The target is a STAS/SEC14 domain-containing protein from Actinomycetota, or possibly one domain of it: MRCEWLEENGLRFLCVDYRGGLSKDEMLTLLEQQVGEVEAAGHGARVLILVDPNDRPHPDFLDAVKHAYRERMDPAGAKVAFVGVSGIGRSVVRGLQLMAGGLGALAFPARDKALEYLAR

The starting binder is a nanobody (VHH): QVQLQESGGGLVQPGGSLRLSCAASGSISSILTMGWYRQPPGKQREWVATISSGGSAKYADSVKGRFAISRDNAKNTVYLQMNDLKPEDTAVYYCNALLVRGVSWGQGTQVTVSS

Folding the sequences together gives this model.
């Protein structure tokens, strides 16, 4: 499953897997599923997002991500960690962080560091 | 801008079926996905299903196997076929459309599942 709730070491989090060469349409439907799960959880969801470092997502998807974060993820108090970000993707994640005016989304080199952040 | 109009809600007994429709008008070429949310009485709105313009569909776990989303591109309409309805499916159902720079929402249609 590309979008599922997991629990590790007492941390419950939503794991969303964008890896594997998804099309624009597949990424957009996964994004809406992700946001819907975060909203249904109420406030304070912890979200782990897995991406391929070599992916170059369509600009429409990137714009949709920015809007979803500002209008839906951040108001729901979501705390988001990315794994697999490189190059242009780092600029996107930094933009998400700055858009919220604080620490709502960060990129990490490994899953264990991402989960340490989400547990804080 | 995109305008959305839902229809097809109503009162149904448990185990029954309903088909919701959502017709889109306006700048329909800007729509990236369409989908359904629902708001049960006294609860927060929750995601139900989404379909992309290319036909890729996703469902909430609570409705998988019972609900099916589809689209008719000629009519700019998406449908939600709801089968084996349960009392917990009682909600106002909202259609949405994801745009590049926003989301458009319908006015909602009431679905009530009751004996």
């Amino acid at each position: 499953m590309r979008c599922e709730w997991l629990e590790e070491n007492g941390l419950r989090f939503l794991c969303v897997d964008y890896r594997g060469g998804l099309s624009k349409d597949e990424m957009l439907t996964l994004l809406e599923q992700q946001v819907g799960e975060v909203e249904a959880a109420g406030h304070g969801a912890r979200v782990l997002i897995l991406v391929d470092p070599n992916d170059r997502p369509h600009p429409d998807f990137l714009d949709a991500v920015k809007h979803a974060y500002r209008e839906r993820m951040d108001p729901a108090g979501a705390k988001v960690a990315f794994v697999g970000v490189s190059g242009i993707g780092r600029s996107v994640v930094r933009g998400l962080q700055l858009m919220a005016g604080g620490l709502g989304a960060l990129a990490f080199p490994a899953r264990d560091k991402a989960l340490e952040y989400l547990a804080r | 801008q995109v305008q959305l109009q839902e229809s097809g809600g109503g009162l149904v007994q448990p185990g029954g079926s309903l088909r919701l429709s959502c017709a889109a008008s306006g700048s329909i070429s800007s729509i990236l996905t369409m989908g359904w949310y629902r708001q049960p009485p006294g609860k927060q709105r929750e995601w139900v299903a989404t379909i992309s313009s290319g036909g890729s569909a996703k469902y909430a776990d609570s409705v998988k196997g019972r609900f099916a989303i589809s689209r008719d591109n000629a009519k700019n309409t998406v449908y939600l076929q709801m089968n084996d309805l349960k009392p917990e499916d009682t909600a106002v159902y909202y259609c949405n459309a994801l745009l590049v720079r926003g989301v458009s929402w319908g006015q909602g249609t009431q679905v009530t599942v009751s004996s």

The site is mostly helical. One stretch of the target contributes residues from Lys24 to Ala40, including the acidic Asp25, Glu26, Glu32 and Glu39, and another contributes residues from Asp60 to Arg72. Numbering is sequential along each chain and follows no antibody scheme. All structures, and all effects of sequence changes, are inferred from computed predictions and have not been measured.

Trial 1 introduces L32K in CDR1, Y59M in CDR2 and N96R in CDR3. The starting binder has no reliable placement on the target, so the old residues have no assignable contacts. Per the model, the combination probably lowers affinity. The placement remains uncertain, and the loss cannot be traced to any one substitution.

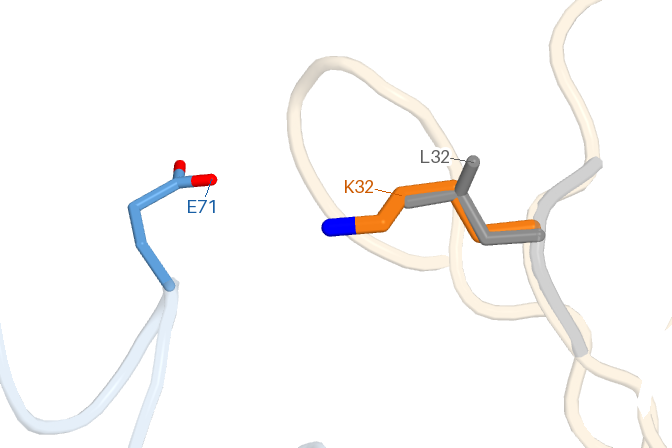
L32K is shown with target Glu71, the old binder laid onto the new pose, with the old side chain gray, the new one orange and target residues blue. Each close-up shows one of several predicted models, with close polar atoms joined by dashes; the text follows the consensus of the predictions, so the two can differ.

Trial 2 makes S53K in CDR2 of the starting binder, where Ser53 has no established partner. With S53K installed, the nanobody is predicted to be a roughly equivalent binder. The lysine finds no consistent contact with the target, so its positive charge appears to go unused.

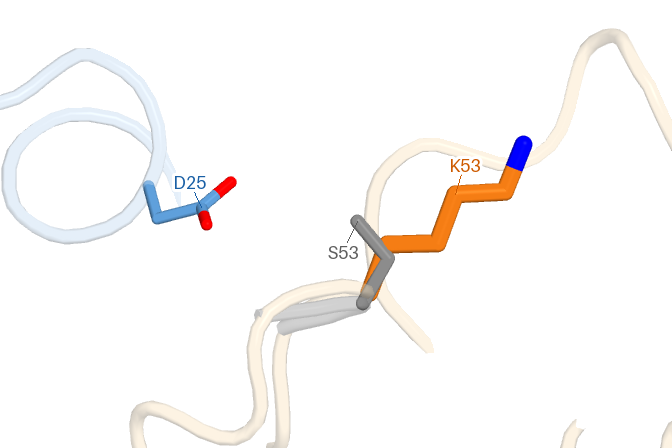
S53K is shown with target Asp25.

Trial 3 tests G102M, giving a long side chain to a CDR3 glycine whose position relative to the target is unknown. Predicted binding, given G102M, drops. The binder still does not dock convincingly. Replacing glycine restricts a loop's backbone, which may matter here, but no contacts support that explanation.

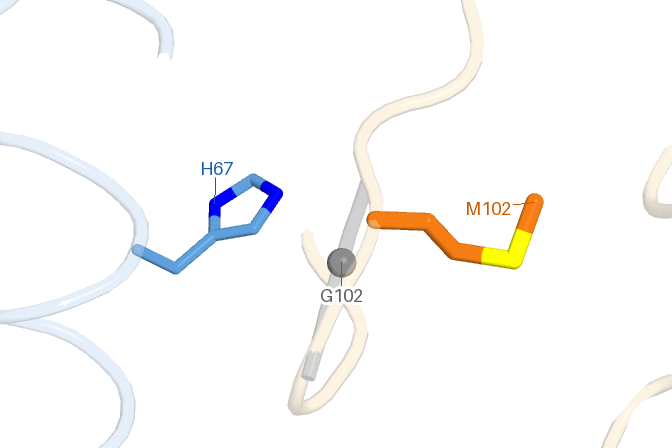
G102M is shown with target His67.

Trial 4 combines I51Y and S53R in CDR2 with L98A in CDR3, all at positions without defined contacts in the starting binder. When these substitutions are introduced, the modelled complex is weaker. No dependable pose emerges, and the effects of the three cannot be separated.

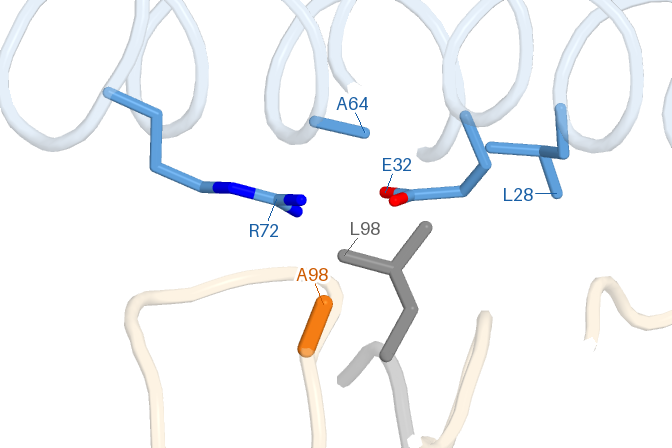
L98A is shown with target Leu28, Glu32, Ala64 and Arg72.

Trial 5 makes T33G, removing the side chain of a CDR1 threonine with no known target partner. Per the model, T33G probably lowers affinity relative to the start. The pose stays unresolved. Glycine may leave the loop too flexible, although the structure cannot confirm this.

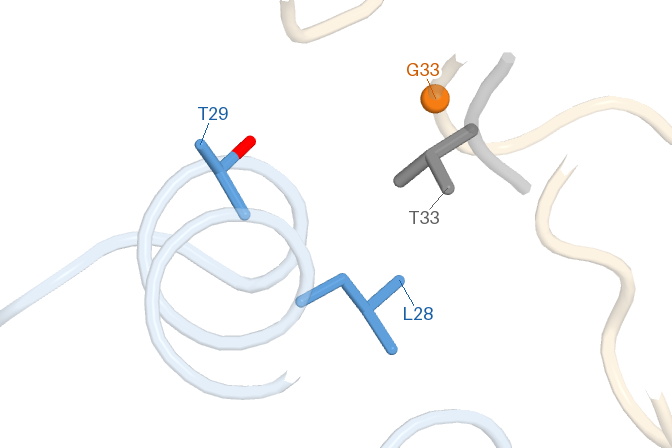
T33G is shown with target Leu28 and Thr29.

Trial 6 replaces the same unplaced threonine with alanine, T33A. With T33A installed, the nanobody is expected to be a superior binder, and it becomes the best design so far. The binder now has a defined pose, yet Ala33 makes no persistent target contact, so the benefit seems indirect. A methyl group may relieve crowding by the branched threonine while keeping backbone restraint that glycine lacks.

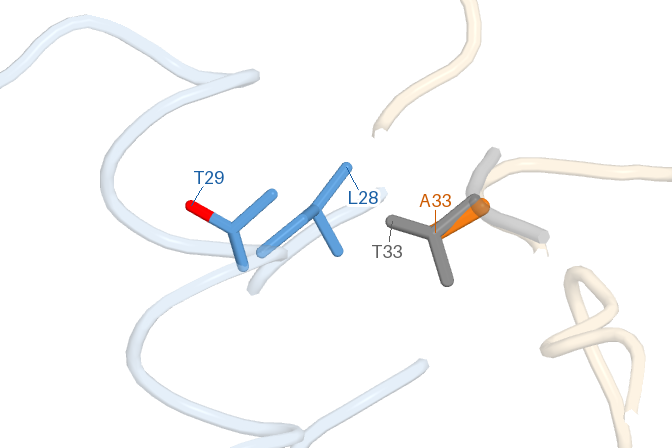
T33A is shown with target Leu28 and Thr29.

Trial 7 adds L98R to the T33A design, in which CDR3 Leu98 grazes target Leu28 and Glu32. Computed binding, given L98R, drops sharply. The defined pose is lost. Although arginine could in principle pair with target Glu32, a long, charged side chain is probably hard to accommodate next to the nonpolar Leu28.

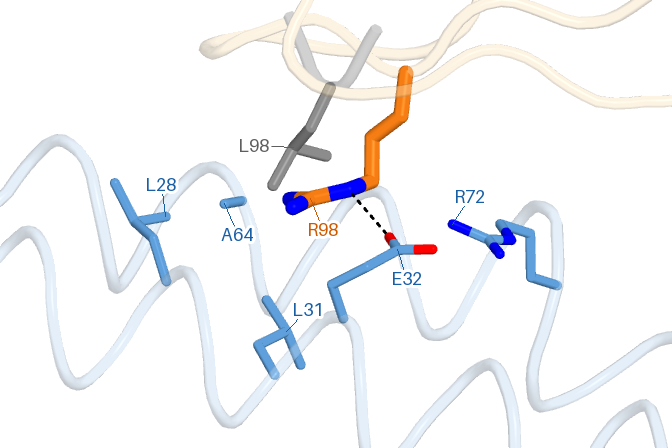
L98R is shown with target Leu28, Leu31, Glu32, Ala64 and Arg72.

Trial 8 tests L32F in CDR1. The binder's Leu32 rests against target Leu28 and Asp60, spanning the two stretches of the site. When L32F is introduced, the predicted complex is much weaker. The model can no longer place the binder reliably. Both side chains are hydrophobic, so shape is the likely problem, with the larger, rigid ring fitting poorly where leucine sits.

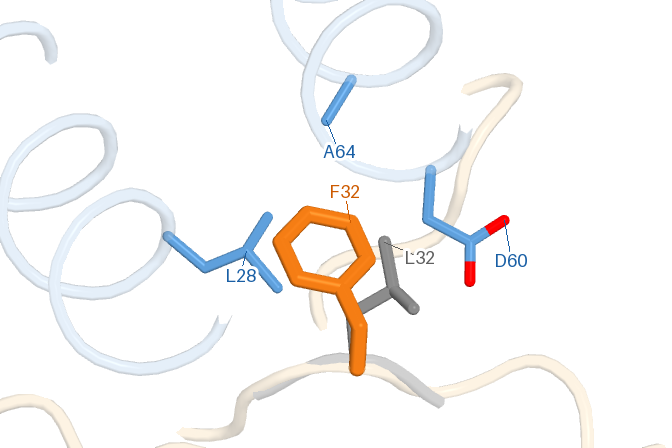
L32F is shown with target Leu28, Asp60 and Ala64, the variant laid onto the earlier design's pose.

Trial 9 makes K58L in CDR2, where the lysine lies against target Thr29 and Leu30. Per the model, K58L probably boosts affinity by a large margin, and it joins T33A in the best design so far. Leu58 keeps the same partners. Nearby, the binder's Gly54 backbone gains a hydrogen bond to target Asp25, and its Ser56 settles against target Glu26. Leucine probably covers the Thr29 methyl and Leu30 without the cost of bringing a charge to that patch, letting CDR2 sit closer.

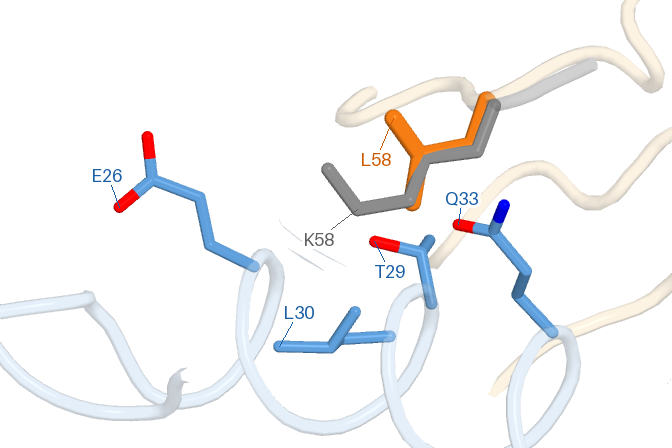
K58L is shown with target Glu26, Thr29, Leu30 and Gln33.

Trial 10 introduces T50H at a CDR2 threonine that contacts target Thr29 and Glu32. With T50H installed, the nanobody is predicted to be an inferior binder to the best design so far. His50 retains the contact with Glu32 but loses that with Thr29. The ring is probably too bulky to lie against both, as the compact threonine does.

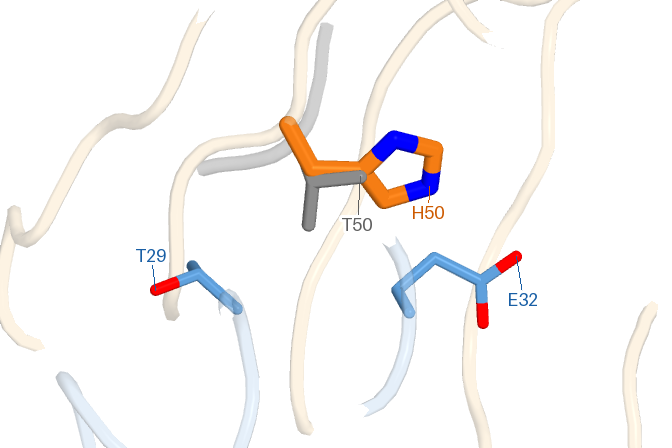
T50H is shown with target Thr29 and Glu32.

Trial 11 makes N96E in CDR3, where the asparagine is in slight contact with target Glu32. Modelled binding, given N96E, falls steeply. The binder no longer holds a credible pose. The substitution would put one carboxylate beside another and remove an amide able to donate a hydrogen bond, so repulsion is a likely cause.

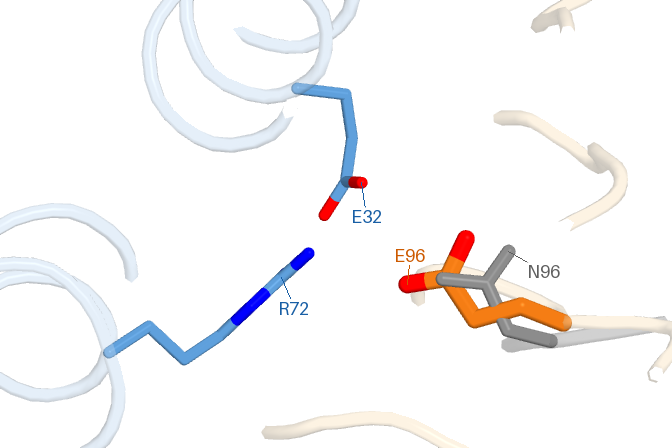
N96E is shown with target Glu32 and Arg72.

Trial 12 tests L32E, replacing the CDR1 leucine that lies against target Leu28 and Asp60. When L32E is introduced, the computed complex is far weaker. The binder adopts a different pose, in which its new glutamate forms a salt bridge with target Arg56. In the earlier pose, the acid would have faced a hydrophobic residue and a like charge, and the new salt bridge apparently does not compensate for leaving that arrangement.

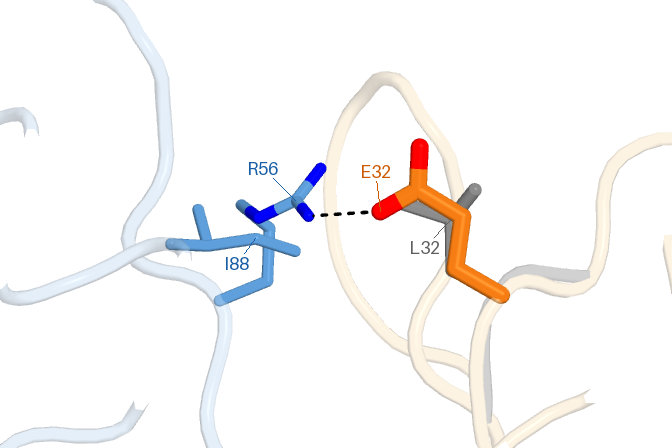
L32E is shown with target Arg56 and Ile88, the old binder laid onto the new pose.

Trial 13 combines S52A and S53K in CDR2 with V103T in CDR3. Ser52 lies against target Asp25 and hydrogen-bonds to it, Ser53 brushes the same residue, and Val103 brushes target Arg72. Per the model, the combination probably boosts affinity, and all three substitutions enter the best design so far.

Ala52 stays against Asp25 without the hydrogen bond. Lys53 remains at the edge of Asp25, and Thr103 at the edge of target Glu71 and Arg72. Elsewhere, the binder's Tyr37 gains a hydrogen bond to the backbone of target Glu32, its Gln44 meets target Ala40, and its Leu98 closes on target Leu28, while its Ser56 loosens from target Glu26. The gain may reflect a small reseating of the whole binder. No single substitution can be credited, and S53K alone was about neutral in the starting binder.

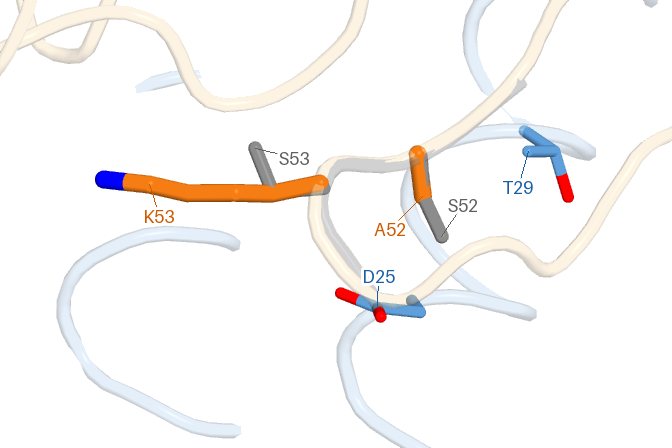
S52A and S53K are shown with target Asp25 and Thr29.

Trial 14 makes T50I, G55S and S56T, all in CDR2. Thr50 sits against target Thr29 and Glu32, Gly55 skims Asp25, and Ser56 skims Asp25, Glu26 and Thr29. With these substitutions installed, the nanobody is expected to be an inferior binder. Ile50 and Ser55 keep their predecessors' contacts and Thr56 presses on Glu26, but the binder's Tyr37 loses its hydrogen bond to the target Glu32 backbone. The added bulk may shift the binder slightly, though the responsible substitution is not isolated.

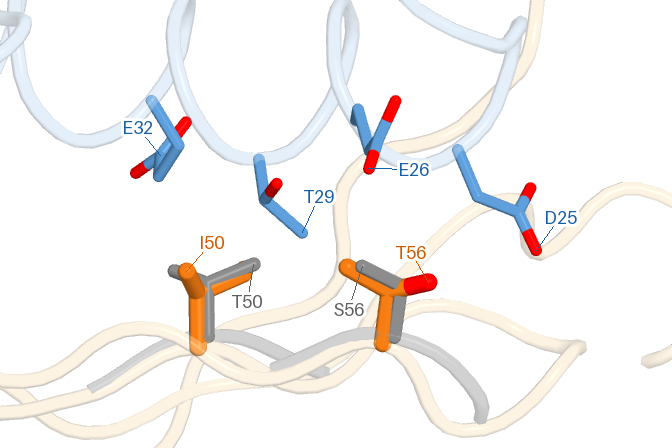
T50I and S56T are shown with target Asp25, Glu26, Thr29 and Glu32.

Trial 15 combines G55A, L58Y and L98K. Gly55 is marginally in contact with target Asp25, Leu58 covers target Thr29 and Leu30, and Leu98 lies against target Leu28 and Glu32. Predicted binding, given these substitutions, drops greatly. The pose becomes unreliable. Lys98 resembles the arginine of trial 7, but the large ring at 58 or the loss of glycine at 55 could also be responsible.

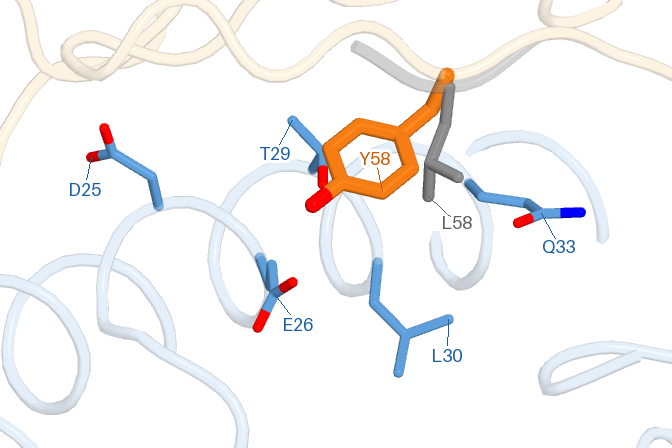
L58Y is shown with target Asp25, Glu26, Thr29, Leu30 and Gln33, the variant laid onto the earlier design's pose.

Trial 16 tests S56Q, lengthening the CDR2 serine that lightly contacts target Asp25, Glu26 and Thr29. When S56Q is introduced, the modelled complex is essentially no different, and Ser56 is retained. Gln56 lies more fully against Asp25 and Glu26. Added contact with these acids may only offset the cost of immobilizing a flexible side chain and displacing water.

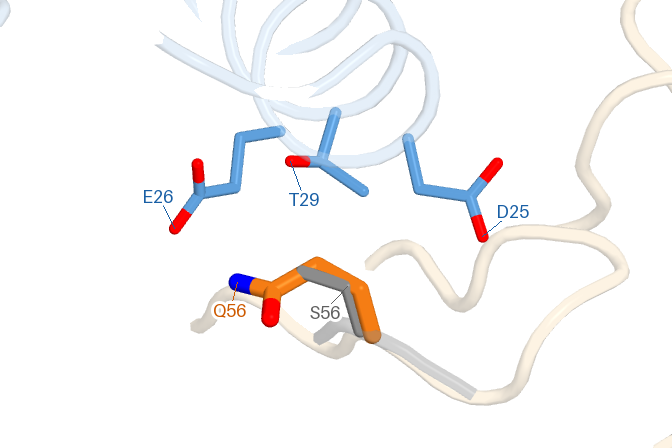
S56Q is shown with target Asp25, Glu26 and Thr29.

Trial 17 makes L58H at the CDR2 leucine covering target Thr29 and Leu30. Per the model, L58H probably lowers affinity substantially. His58 stays against Thr29 and forms a hydrogen bond to it, but gives up Leu30. Together with the preference for leucine over lysine, this suggests that nonpolar coverage of the patch matters more than a polar bond.

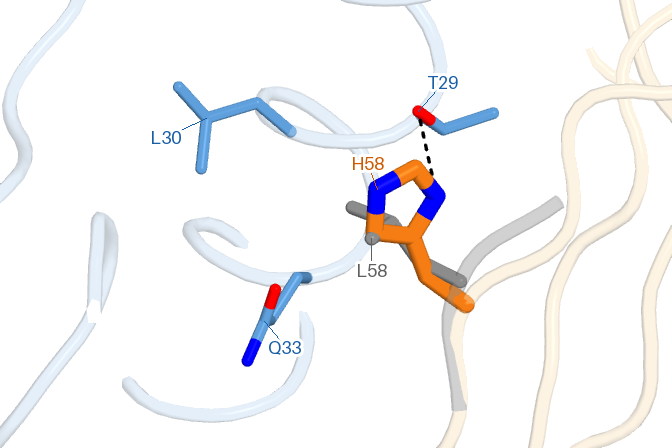
L58H is shown with target Thr29, Leu30 and Gln33.

Trial 18 introduces L98S, shortening the CDR3 side chain that meets target Leu28 and Glu32. With L98S installed, the nanobody is predicted to be an approximately equivalent binder, and Leu98 is retained. Ser98 keeps only a faint contact with Glu32, and the binder's Gln44 parts from target Ala40. The leucine's packing therefore seems dispensable, which implies that arginine in trial 7 suffered from what it added.

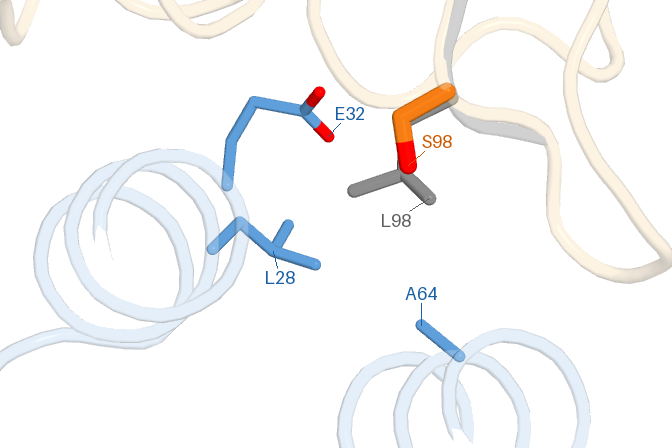
L98S is shown with target Leu28, Glu32 and Ala64.

Trial 19 combines G54D, L98R and T103V. The Gly54 backbone hydrogen-bonds to target Asp25, Leu98 contacts target Leu28 and Glu32, and Thr103 grazes target Glu71 and Arg72. Computed binding, given these substitutions, drops markedly.

Asp54 keeps the backbone hydrogen bond but sets its negative charge against Asp25. Arg98 forms a salt bridge with Glu32 while approaching the positive Arg72. Val103 has no lasting target contact, and the binder's Gln44 leaves target Ala40. The like-charge encounters plausibly outweigh the salt bridge. The shares cannot be separated, although L98R alone was strongly unfavorable in an earlier background.

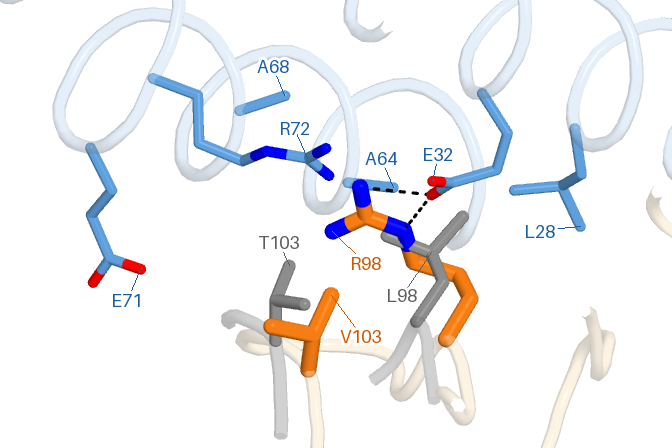
L98R and T103V are shown with target Leu28, Glu32, Ala64, Ala68, Glu71 and Arg72.

The best design overall is that of trial 13, which carries T33A, S52A, S53K, K58L and V103T. It is predicted to bind far better than the starting binder, and its modelled interface is confident.

Its sequence is: QVQLQESGGGLVQPGGSLRLSCAASGSISSILAMGWYRQPPGKQREWVATIAKGGSALYADSVKGRFAISRDNAKNTVYLQMNDLKPEDTAVYYCNALLVRGTSWGQGTQVTVSS

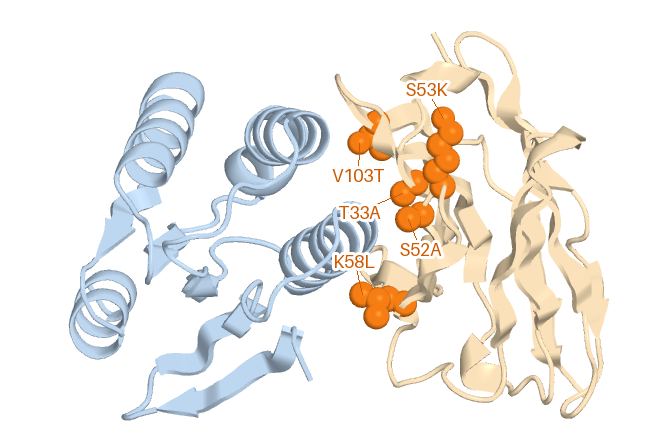
The whole final complex is shown with the target pale blue, the binder pale orange and the side chains that differ from the start as orange spheres.

The predictions favor a binder that meets the nonpolar patches of this charged site with medium-sized aliphatic side chains. The clearest cases are Leu58 over target Thr29 and Leu30, and Leu32 against target Leu28 and Asp60. Compact residues suit the positions around them: alanine at 33 and threonine at 50, against target Thr29 and Glu32. The binder's Ala52 and Gly54 backbone engage target Asp25, and its neutral Asn96 hydrogen-bonds to target Glu32. Position 56 accepts serine or glutamine, and position 98 accepts leucine or serine.

Much of the remaining modelled interface comes from residues that no trial varied, so their preferences are untested. In the framework, Tyr37 hydrogen-bonds to target Glu32 and Arg72, and Arg45 forms a salt bridge with target Glu39 despite lying near Arg72. Gln44 meets target Ala40 and Gly42, Trp47 meets Gln33, and Trp105 meets Arg72. In CDR3, Val100 contacts target Asp63, and Arg101 lies against target His67 with a backbone hydrogen bond to it.

The predictions disfavor the rings tested at binder positions 32, 50 and 58, glycine at 33, and a long basic side chain at 98. They also disfavor acids that face the target's acids, at 32 and 96 and possibly at 54. A new salt bridge or hydrogen bond is not enough for a predicted gain when it costs nonpolar contact or brings like charges together.